Researcher: What is the target?

Modeller: It is a tetratricopeptide repeat protein from Micrococcales, possibly just one domain of it. The binding site consists mostly of strands and loops, with aromatic and aliphatic side chains alongside charged ones.

Researcher: The target sequence is: MDANAAGDVERAGSCAEAMTMAAPTAFAAWFEAGLHAKARRDWTRCRAWNARALELFGEAERHEFDGANPAAWNLGIAATALGDWASARRAWTAYGITGIGDGVEEIDVDFGMAPIRLNPDRASLALEVQPAYGNTEVVWCWRRSPAHAVIASVPLPESGHRFRDVLLHDGEPKGTRPSAEGASGEPPEPDACGGEER

The starting binder is a nanobody, numbered sequentially rather than by an antibody scheme: QVQLVESGGGVVQAGGSLRLSCAASGSTYRILVMAWYRQAPGNVRRLVAAIETRKGITNYEDSVRGRFTISRDNAENTVSLQMNSLKPEDTAIYYCNVTLVSRNNRPLEQSWGQGTQVTVSS

Computed backbone of the complex, before any changes:
């Protein structure tokens, strides 16, 4: 991120915080503040502000977001980043995910295998560019919750990641990605979140 | 544990084909991913192709996509790499690899084959 982009993100974050003071009962104020906290990897604030947004999420918001619950999703990511499994479970349950229990221990449920894109903001020197996949590295991961997974392949040395590293990730794999032949067994790759937390 | 037996390497002319095979034995029900890696002299070992065992989803290094095909025989726990249209830059030691769940808890483990040389002459 260049200096201008970093200044814009910080200024936008300050404006979003001011909106939570000016309109403390508005879902949008807390949700927006949570997005800026997420972008700068401030997981403590991201958790707190998305928790408040989730309390304010009502029928109008459900209609606006077509039944999605974006504050629950971001709360789940932030709580996972912090190892706050009770909050993560609360968030994922509010999002509609089942089968994760109600305890305080790490969520350790088999959510299947998924390819996850590492370092989505930079090209890998060891990969050739392809239109369908770009030049960022993709690794196989064993998902243990909606937002964290264990690397199950051997990353390139330049990735900054190793076999068995725990990744925080955003997004869910959906469908299969296109191939040159039209046949595909590969789901879309979710992006690794910038958090390196376990 | 899981043991791997590789076969199929050798010397071939550019444009030719080879088929590598790797048979896994032991606690094979714990295998999550079967893969081929390769290492050219002076370079790092890198993933060539992988197949995950539950849905059969595959992934390939870009330079081999369309030329190499990874496949798995679930009954035999054998993974194969069909290598067509071989080029001199495909010359490397090829390693079979499996990723599996540890018996005693969650940690992932890996098992590697001994490696087999593939040499593509120009």
């Amino acid at each position: 991120m260049d200096a201008n982009a970093a200044g814009d993100v910080e200024r936008a974050g300050s404006c979003a915080e001011a909106m939570t003071m000016a309109a403390p009962t508005a879902f949008a104020a807390w949700f927006e503040a949570g997005l800026h906290a997420k972008a700068r990897r401030d997981w403590t604030r991201c958790r707190a502000w998305n928790a408040r947004a989730l309390e304010l999420f009502g029928e109008a918001e459900r209609h606006e977001f077509d039944g999605a619950n974006p504050a629950a999703w971001n709360l789940g990511i932030a709580a996972t980043a912090l190892g706050d499994w009770a909050s993560a479970r609360r968030a994922w349950t509010a999002y509609g995910i089942t089968g994760i229990g109600d305890g305080v221990e790490e969520i350790d449920v088999d959510f299947g295998m998924a390819p996850i894109r590492l370092n989505p903001d930079r090209a890998s020197l060891a990969l050739e560019v392809q239109p369908a996949y770009g030049n960022t590295e993709v690794v196989w991961c064993w998902r243990r919750s909606p937002a964290h997974a264990v690397i199950a392949s051997v990353p390139l040395p330049e990735s900054g990641h190793r076999f068995r590293d725990v990744l925080l990730h955003d997004g869910e794999p959906k469908g299969t990605r296109p191939s040159a032949e039209g046949a595909s067994g590969e789901p879309p790759e979710p992006d690794a979140c910038g958090g390196e937390e376990r | 544990q899981v043991q791997l037996v590789e076969s199929g390497g050798g010397v071939v002319q550019a444009g030719g084909s080879l088929r590598l095979s790797c048979a896994a034995s032991g606690s094979t029900y714990r295998i999550l991913v079967m893969a081929w890696y390769r290492q050219a002299p002076g370079n790092v070992r890198r993933l060539v192709a992988a197949i995950e065992t539950r849905k059969g989803i595959t992934n390939y290094e870009d330079s081999v996509r369309g030329r190499f095909t990874i496949s798995r025989d679930n009954a035999e726990n054998t993974v194969s790499l069909q290598m067509n249209s071989l080029k001199p830059e495909d010359t490397a030691i090829y390693y079979c690899n499996v990723t599996l769940v540890s018996r005693n808890n969650r940690p992932l483990e890996q098992s590697w084959g001994q490696g087999t040389q593939v040499t593509v002459s120009s």

What is our evidence?

Modeller: Every structure and outcome here is a prediction, with no measured affinity behind it. In the starting model, the nanobody's CDR1 and CDR2 loops lie against target M113, W140 and W142. CDR3 covers target W142, V150, A152 and F163, while the framework reaches target V154, L156 and P157.

Researcher: The first round makes two binder replacements, I to R at position 57 and Q to E at position 110. What happens?

Modeller: The pair is predicted to be severely damaging. In the parent sequence, I57 in CDR2 rests on target W140 and P187, and Q110 in CDR3 lies against target F163. The variant has no reliable pose, so its contacts are unknown. Both replacements put charge beside nonpolar surface, which may be costly, but their effects cannot be separated.

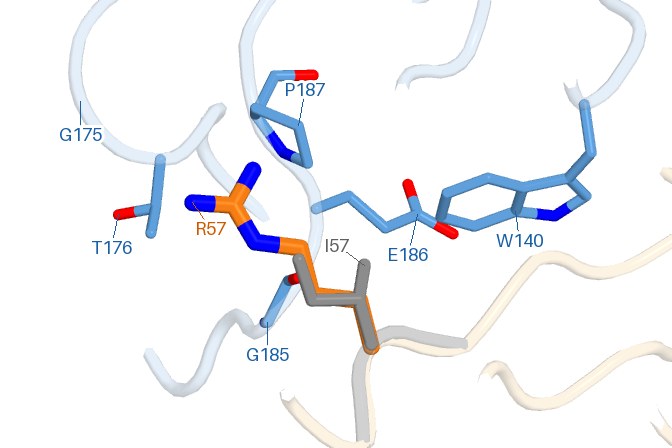
The I to R replacement at position 57 is shown near target W140, E186 and P187, with the old side chain gray, the new one orange and target residues blue. In every panel, a dashed line is a polar contact in that particular model; some don't hold up in repeat predictions, and the text doesn't count them.

Researcher: What about E to D at position 52 with I to T at position 57?

Modeller: Predicted affinity falls sharply. Both CDR2 residues originally touch target W140, and the variant cannot be placed with confidence. Aspartate is shorter than glutamate, and threonine is smaller and more polar than isoleucine, so either could leave that ring less covered.

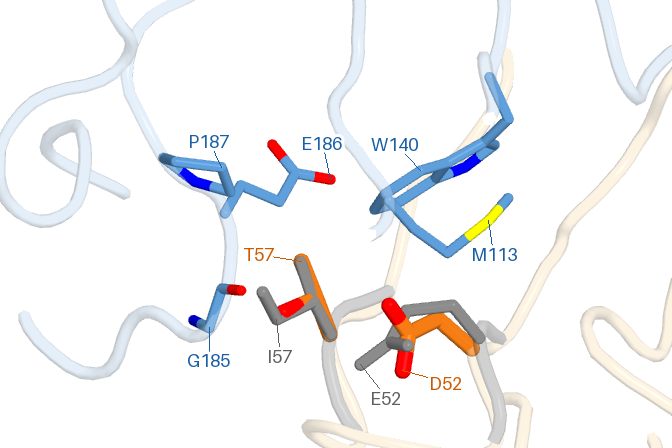
E to D at position 52 and I to T at position 57 are shown with target M113, W140 and P187.

Researcher: And I to Y at position 57 alone?

Modeller: That is predicted to be advantageous, and the variant becomes the parent sequence. Y57 keeps the contact with target W140 and meets T176 in place of P187. Elsewhere, binder R30 gains a salt bridge to target D110, binder V33 reaches W140, and binder D62 touches target Y133. The broad ring may help the surrounding interface settle.

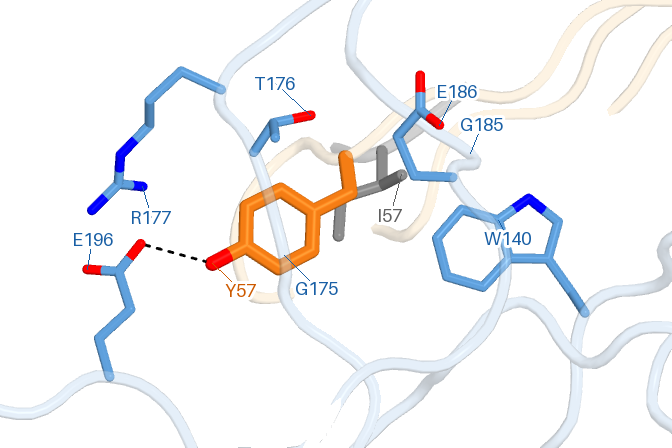
I to Y at position 57 is shown with target W140, T176 and R177.

Researcher: How does Y to N at position 57 compare?

Modeller: The predicted effect is strongly negative. Tyrosine lies against target W140 and T176, whereas asparagine yields no dependable pose. A small polar amide probably offers too little nonpolar surface here.

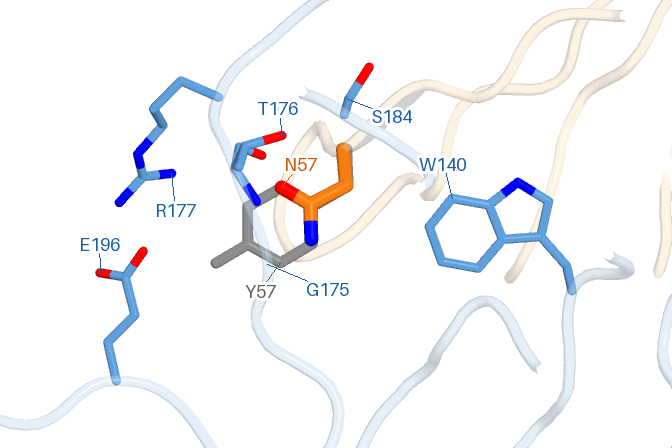
Y to N at position 57 appears beside target W140 and T176.

Researcher: Next come R to N at position 54 and T to L at position 58.

Modeller: Together they are predicted to be very harmful. In the parent's CDR2, R54 forms a salt bridge with target D110, while T58 only grazes target W140, S184 and G185. The variant's placement is uncertain. Asparagine cannot supply the charge pair and leucine might crowd the neighboring loop, but neither is tested alone.

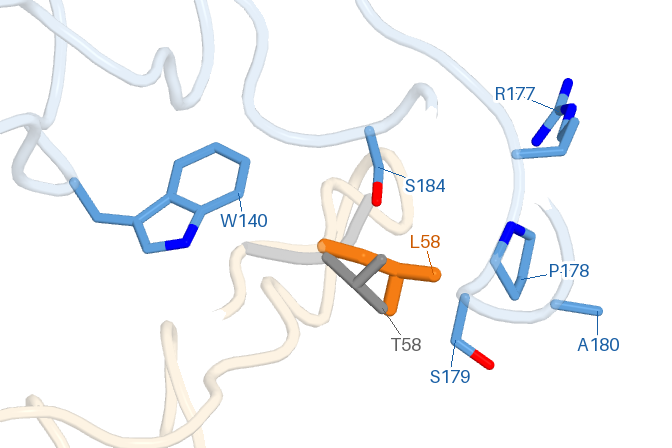
T to L at position 58 is shown with target W140, A180 and S184.

Researcher: What does Y to H at position 57 do?

Modeller: It lowers predicted affinity greatly. No trustworthy pose emerges to show whether histidine could take over tyrosine's contacts with target W140 and T176. Since isoleucine supports a pose and histidine does not, sufficient hydrophobic bulk seems more relevant than simply having a ring.

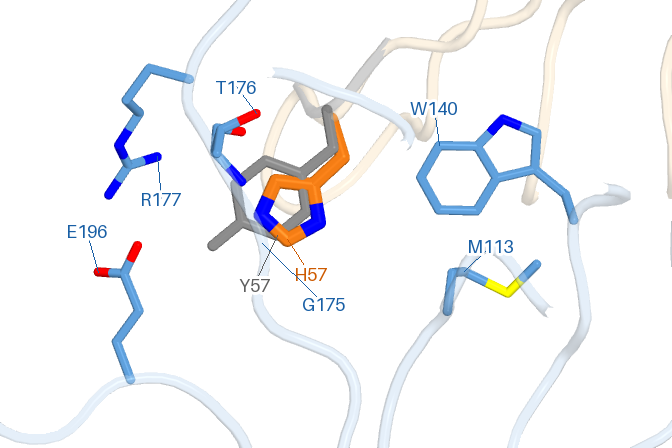
Y to H at position 57 is shown with target M113, W140 and T176.

Researcher: In CDR3, what about T to P at position 99?

Modeller: Proline is predicted to be highly damaging. T99 sits against target A152 and F163 and hydrogen-bonds to the A152 backbone, while the variant has no well-defined pose. Proline lacks a backbone NH and restricts the chain, so it may distort the base of CDR3.

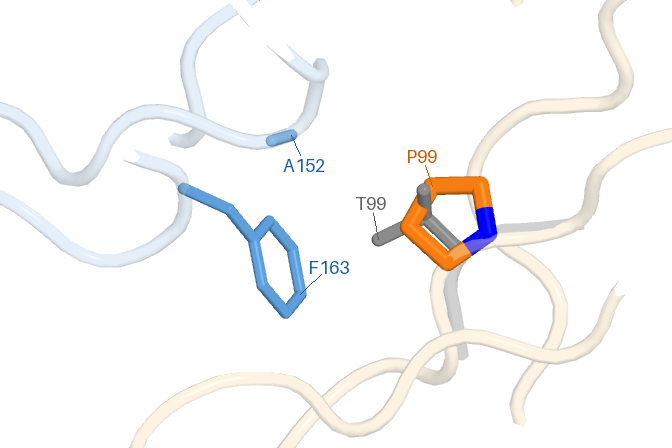
T to P at position 99 is shown beside target A152 and F163.

Researcher: Take V to L at position 33 together with T to V at position 99.

Modeller: Predicted affinity rises, and both replacements join Y57 in the parent sequence. In CDR1, V33 touches target W140, and the longer L33 reaches M113 as well. V99 gives up the hydrogen bond but stays against target A152 and F163. Binder A50 now meets W140 and binder P107 meets target R164, while Y57 leaves W140 and D62 leaves target Y133. Better hydrophobic filling is a plausible cause, though this round cannot divide the credit.

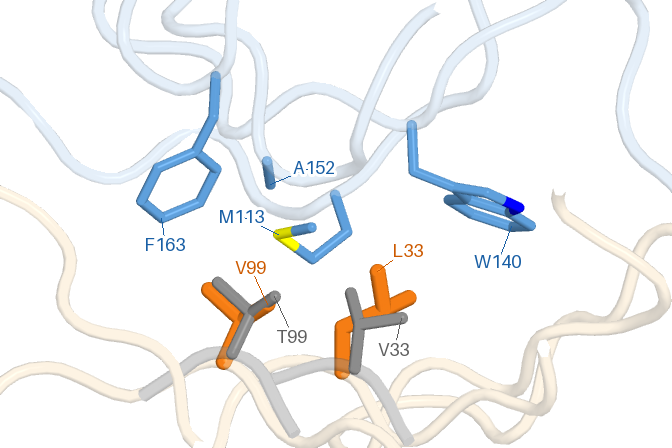
V to L at position 33 and T to V at position 99 are shown with target M113, W140, A152 and F163.

Researcher: What follows from T to S at position 28?

Modeller: It is predicted to be harmless, with no clear gain, so the parent sequence stays. Neither residue makes a lasting target contact from this CDR1 position, which fits the small consequence of removing a methyl group.

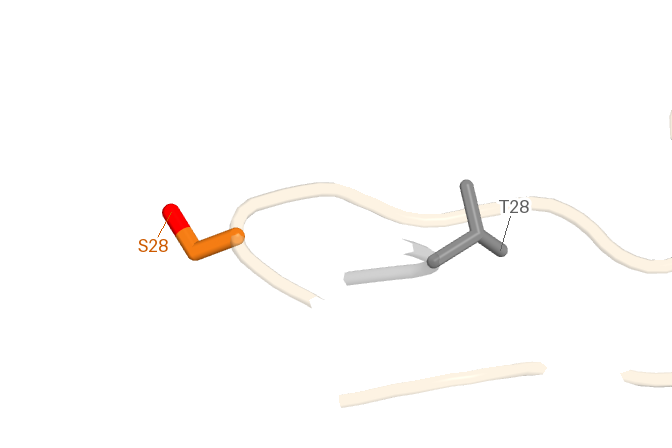
T to S at position 28 is shown, with no target residue near enough to draw.

Researcher: And the reversal, V to T at position 99?

Modeller: Predicted affinity is essentially unchanged, and the parent keeps valine. Threonine restores the hydrogen bond to the target A152 backbone and still touches A152 and F163, while binder Y57 picks up target R177 and P178. The similarly shaped side chains appear interchangeable, which points to L33 as the main source of the earlier pair's gain.

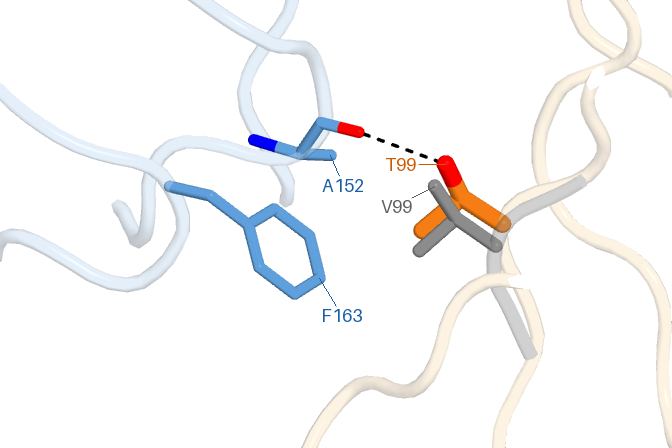
V to T at position 99 is shown with target A152 and F163.

Researcher: How does R to Y at position 54 fare?

Modeller: It is predicted to be tolerated, without displacing the parent sequence. The salt bridge to target D110 gives way to hydrogen bonds with D110 and W142, plus packing against D110, G112 and M113. Binder P107 loses touch with target R164. The new contacts may offset the losses, so a positive charge seems optional here, and the lost salt bridge need not explain the earlier asparagine result.

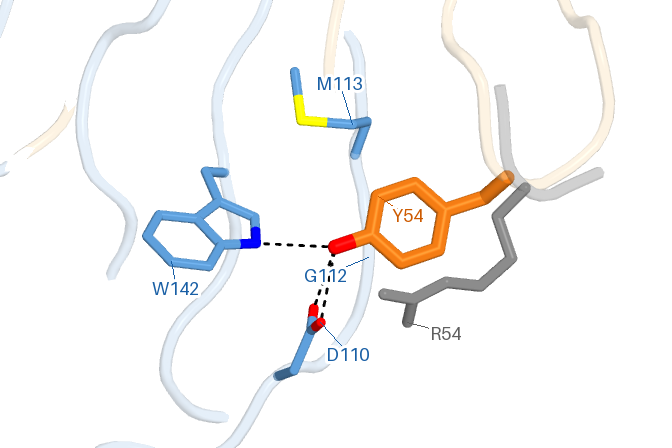
R to Y at position 54 is shown with target D110, G112, M113 and W142.

Researcher: What about P to D at position 107?

Modeller: The predicted effect is neutral, and proline is kept. P107 in CDR3 leans on target R164, but aspartate finds no stable partner, despite having the opposite charge to arginine. Binder Y57 regains target T176, and binder R106 no longer sits close to the like charge of target R144. The proline contact appears dispensable.

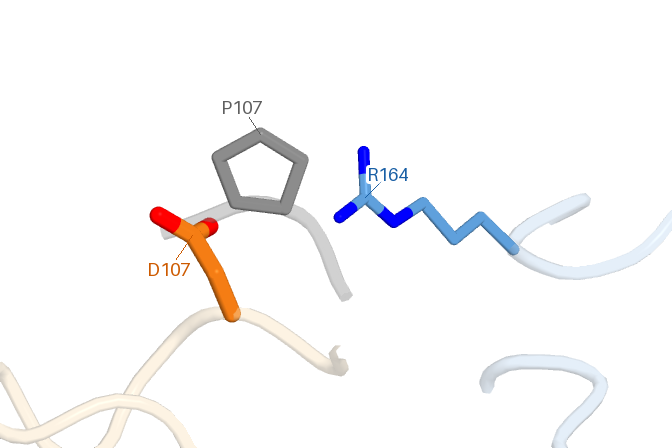
P to D at position 107 is shown beside target R164.

Researcher: And L to Y at position 108?

Modeller: That is predicted to be extremely harmful. L108 in CDR3 nestles among target W142, V150, A152 and F163, and its backbone hydrogen-bonds to target R164. Tyrosine leaves the binder without a convincing pose, perhaps because its rigid ring and hydroxyl do not fit this hydrophobic pocket.

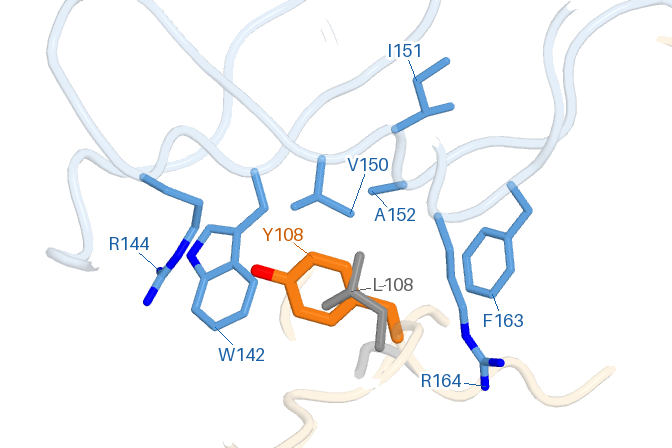
L to Y at position 108 is shown among target W142, V150, A152, F163 and R164.

Researcher: Consider E to D at position 52 with N to S at position 105.

Modeller: The predicted effect is heavily negative. E52 now lies against target M113 and W140, whereas N105 in CDR3 has no persistent contact. The variant has no reliable pose. Shortening residue 52 is the more obvious suspect, though serine could alter the CDR3 loop.

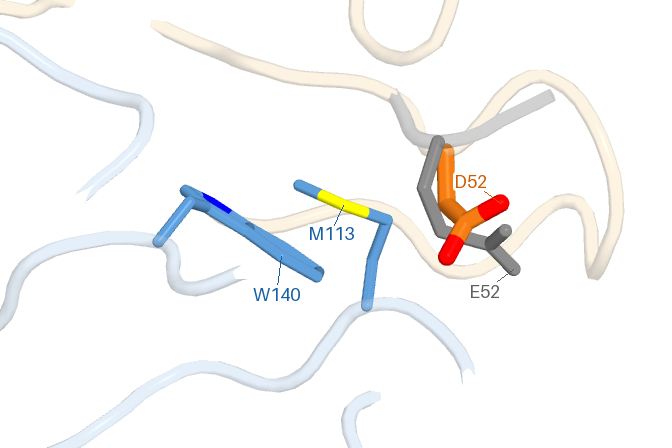
E to D at position 52 is shown with target M113 and W140.

Researcher: And E to D at position 52 with N to G at position 104?

Modeller: Predicted affinity falls steeply, and the pose is again unresolved. N104 makes no consistent target contact, although glycine could loosen CDR3. Every variant carrying D52 fares badly, suggesting that glutamate's length matters for reaching target M113 and W140. However, aspartate is never tested alone.

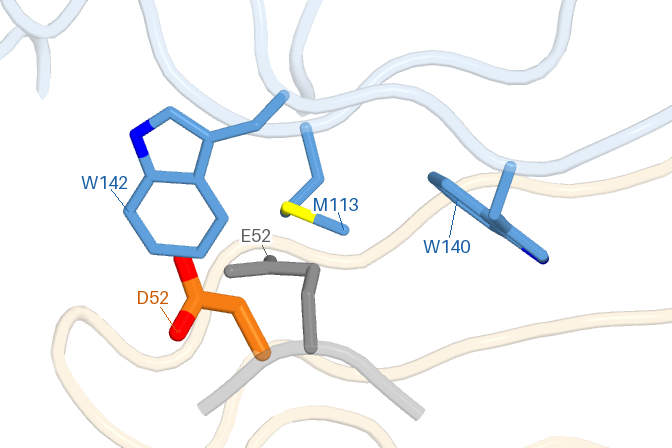
E to D at position 52 is shown with target M113, W140 and W142.

Researcher: Which design comes out best overall?

Modeller: The one carrying V to L at position 33, I to Y at position 57 and T to V at position 99. Its modelled interface is confident, and it is predicted to bind far better than the start.

Its sequence is: QVQLVESGGGVVQAGGSLRLSCAASGSTYRILLMAWYRQAPGNVRRLVAAIETRKGYTNYEDSVRGRFTISRDNAENTVSLQMNSLKPEDTAIYYCNVVLVSRNNRPLEQSWGQGTQVTVSS

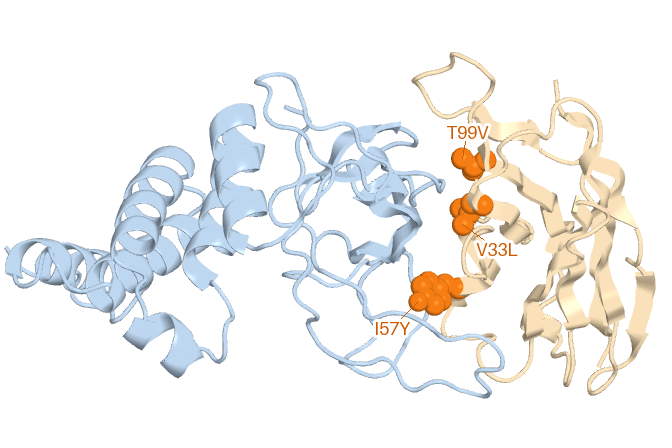
The final complex shows the target in pale blue and the binder in pale orange, with side chains that differ from the start as orange spheres.

Researcher: What does this target want from a binder?

Modeller: The predictions favor close nonpolar packing on two patches. Around target M113 and W140, they favor leucine at binder position 33 and, less certainly, glutamate's length at 52. Nearby position 57 does best with tyrosine, although its partners vary, ending on target P187. Around target W142, V150, A152 and F163, they favor leucine at binder position 108 and valine or threonine at 99.

Binder R30 and R106 pair with target D110 and D108, and framework Y37 and W112 rest on target V154, though none of these is varied. Binder position 54 accepts arginine or tyrosine, and 28 and 107 tolerate the replacements tried. The predictions argue against asparagine or histidine at 57, proline at 99, tyrosine at 108 and probably aspartate at 52.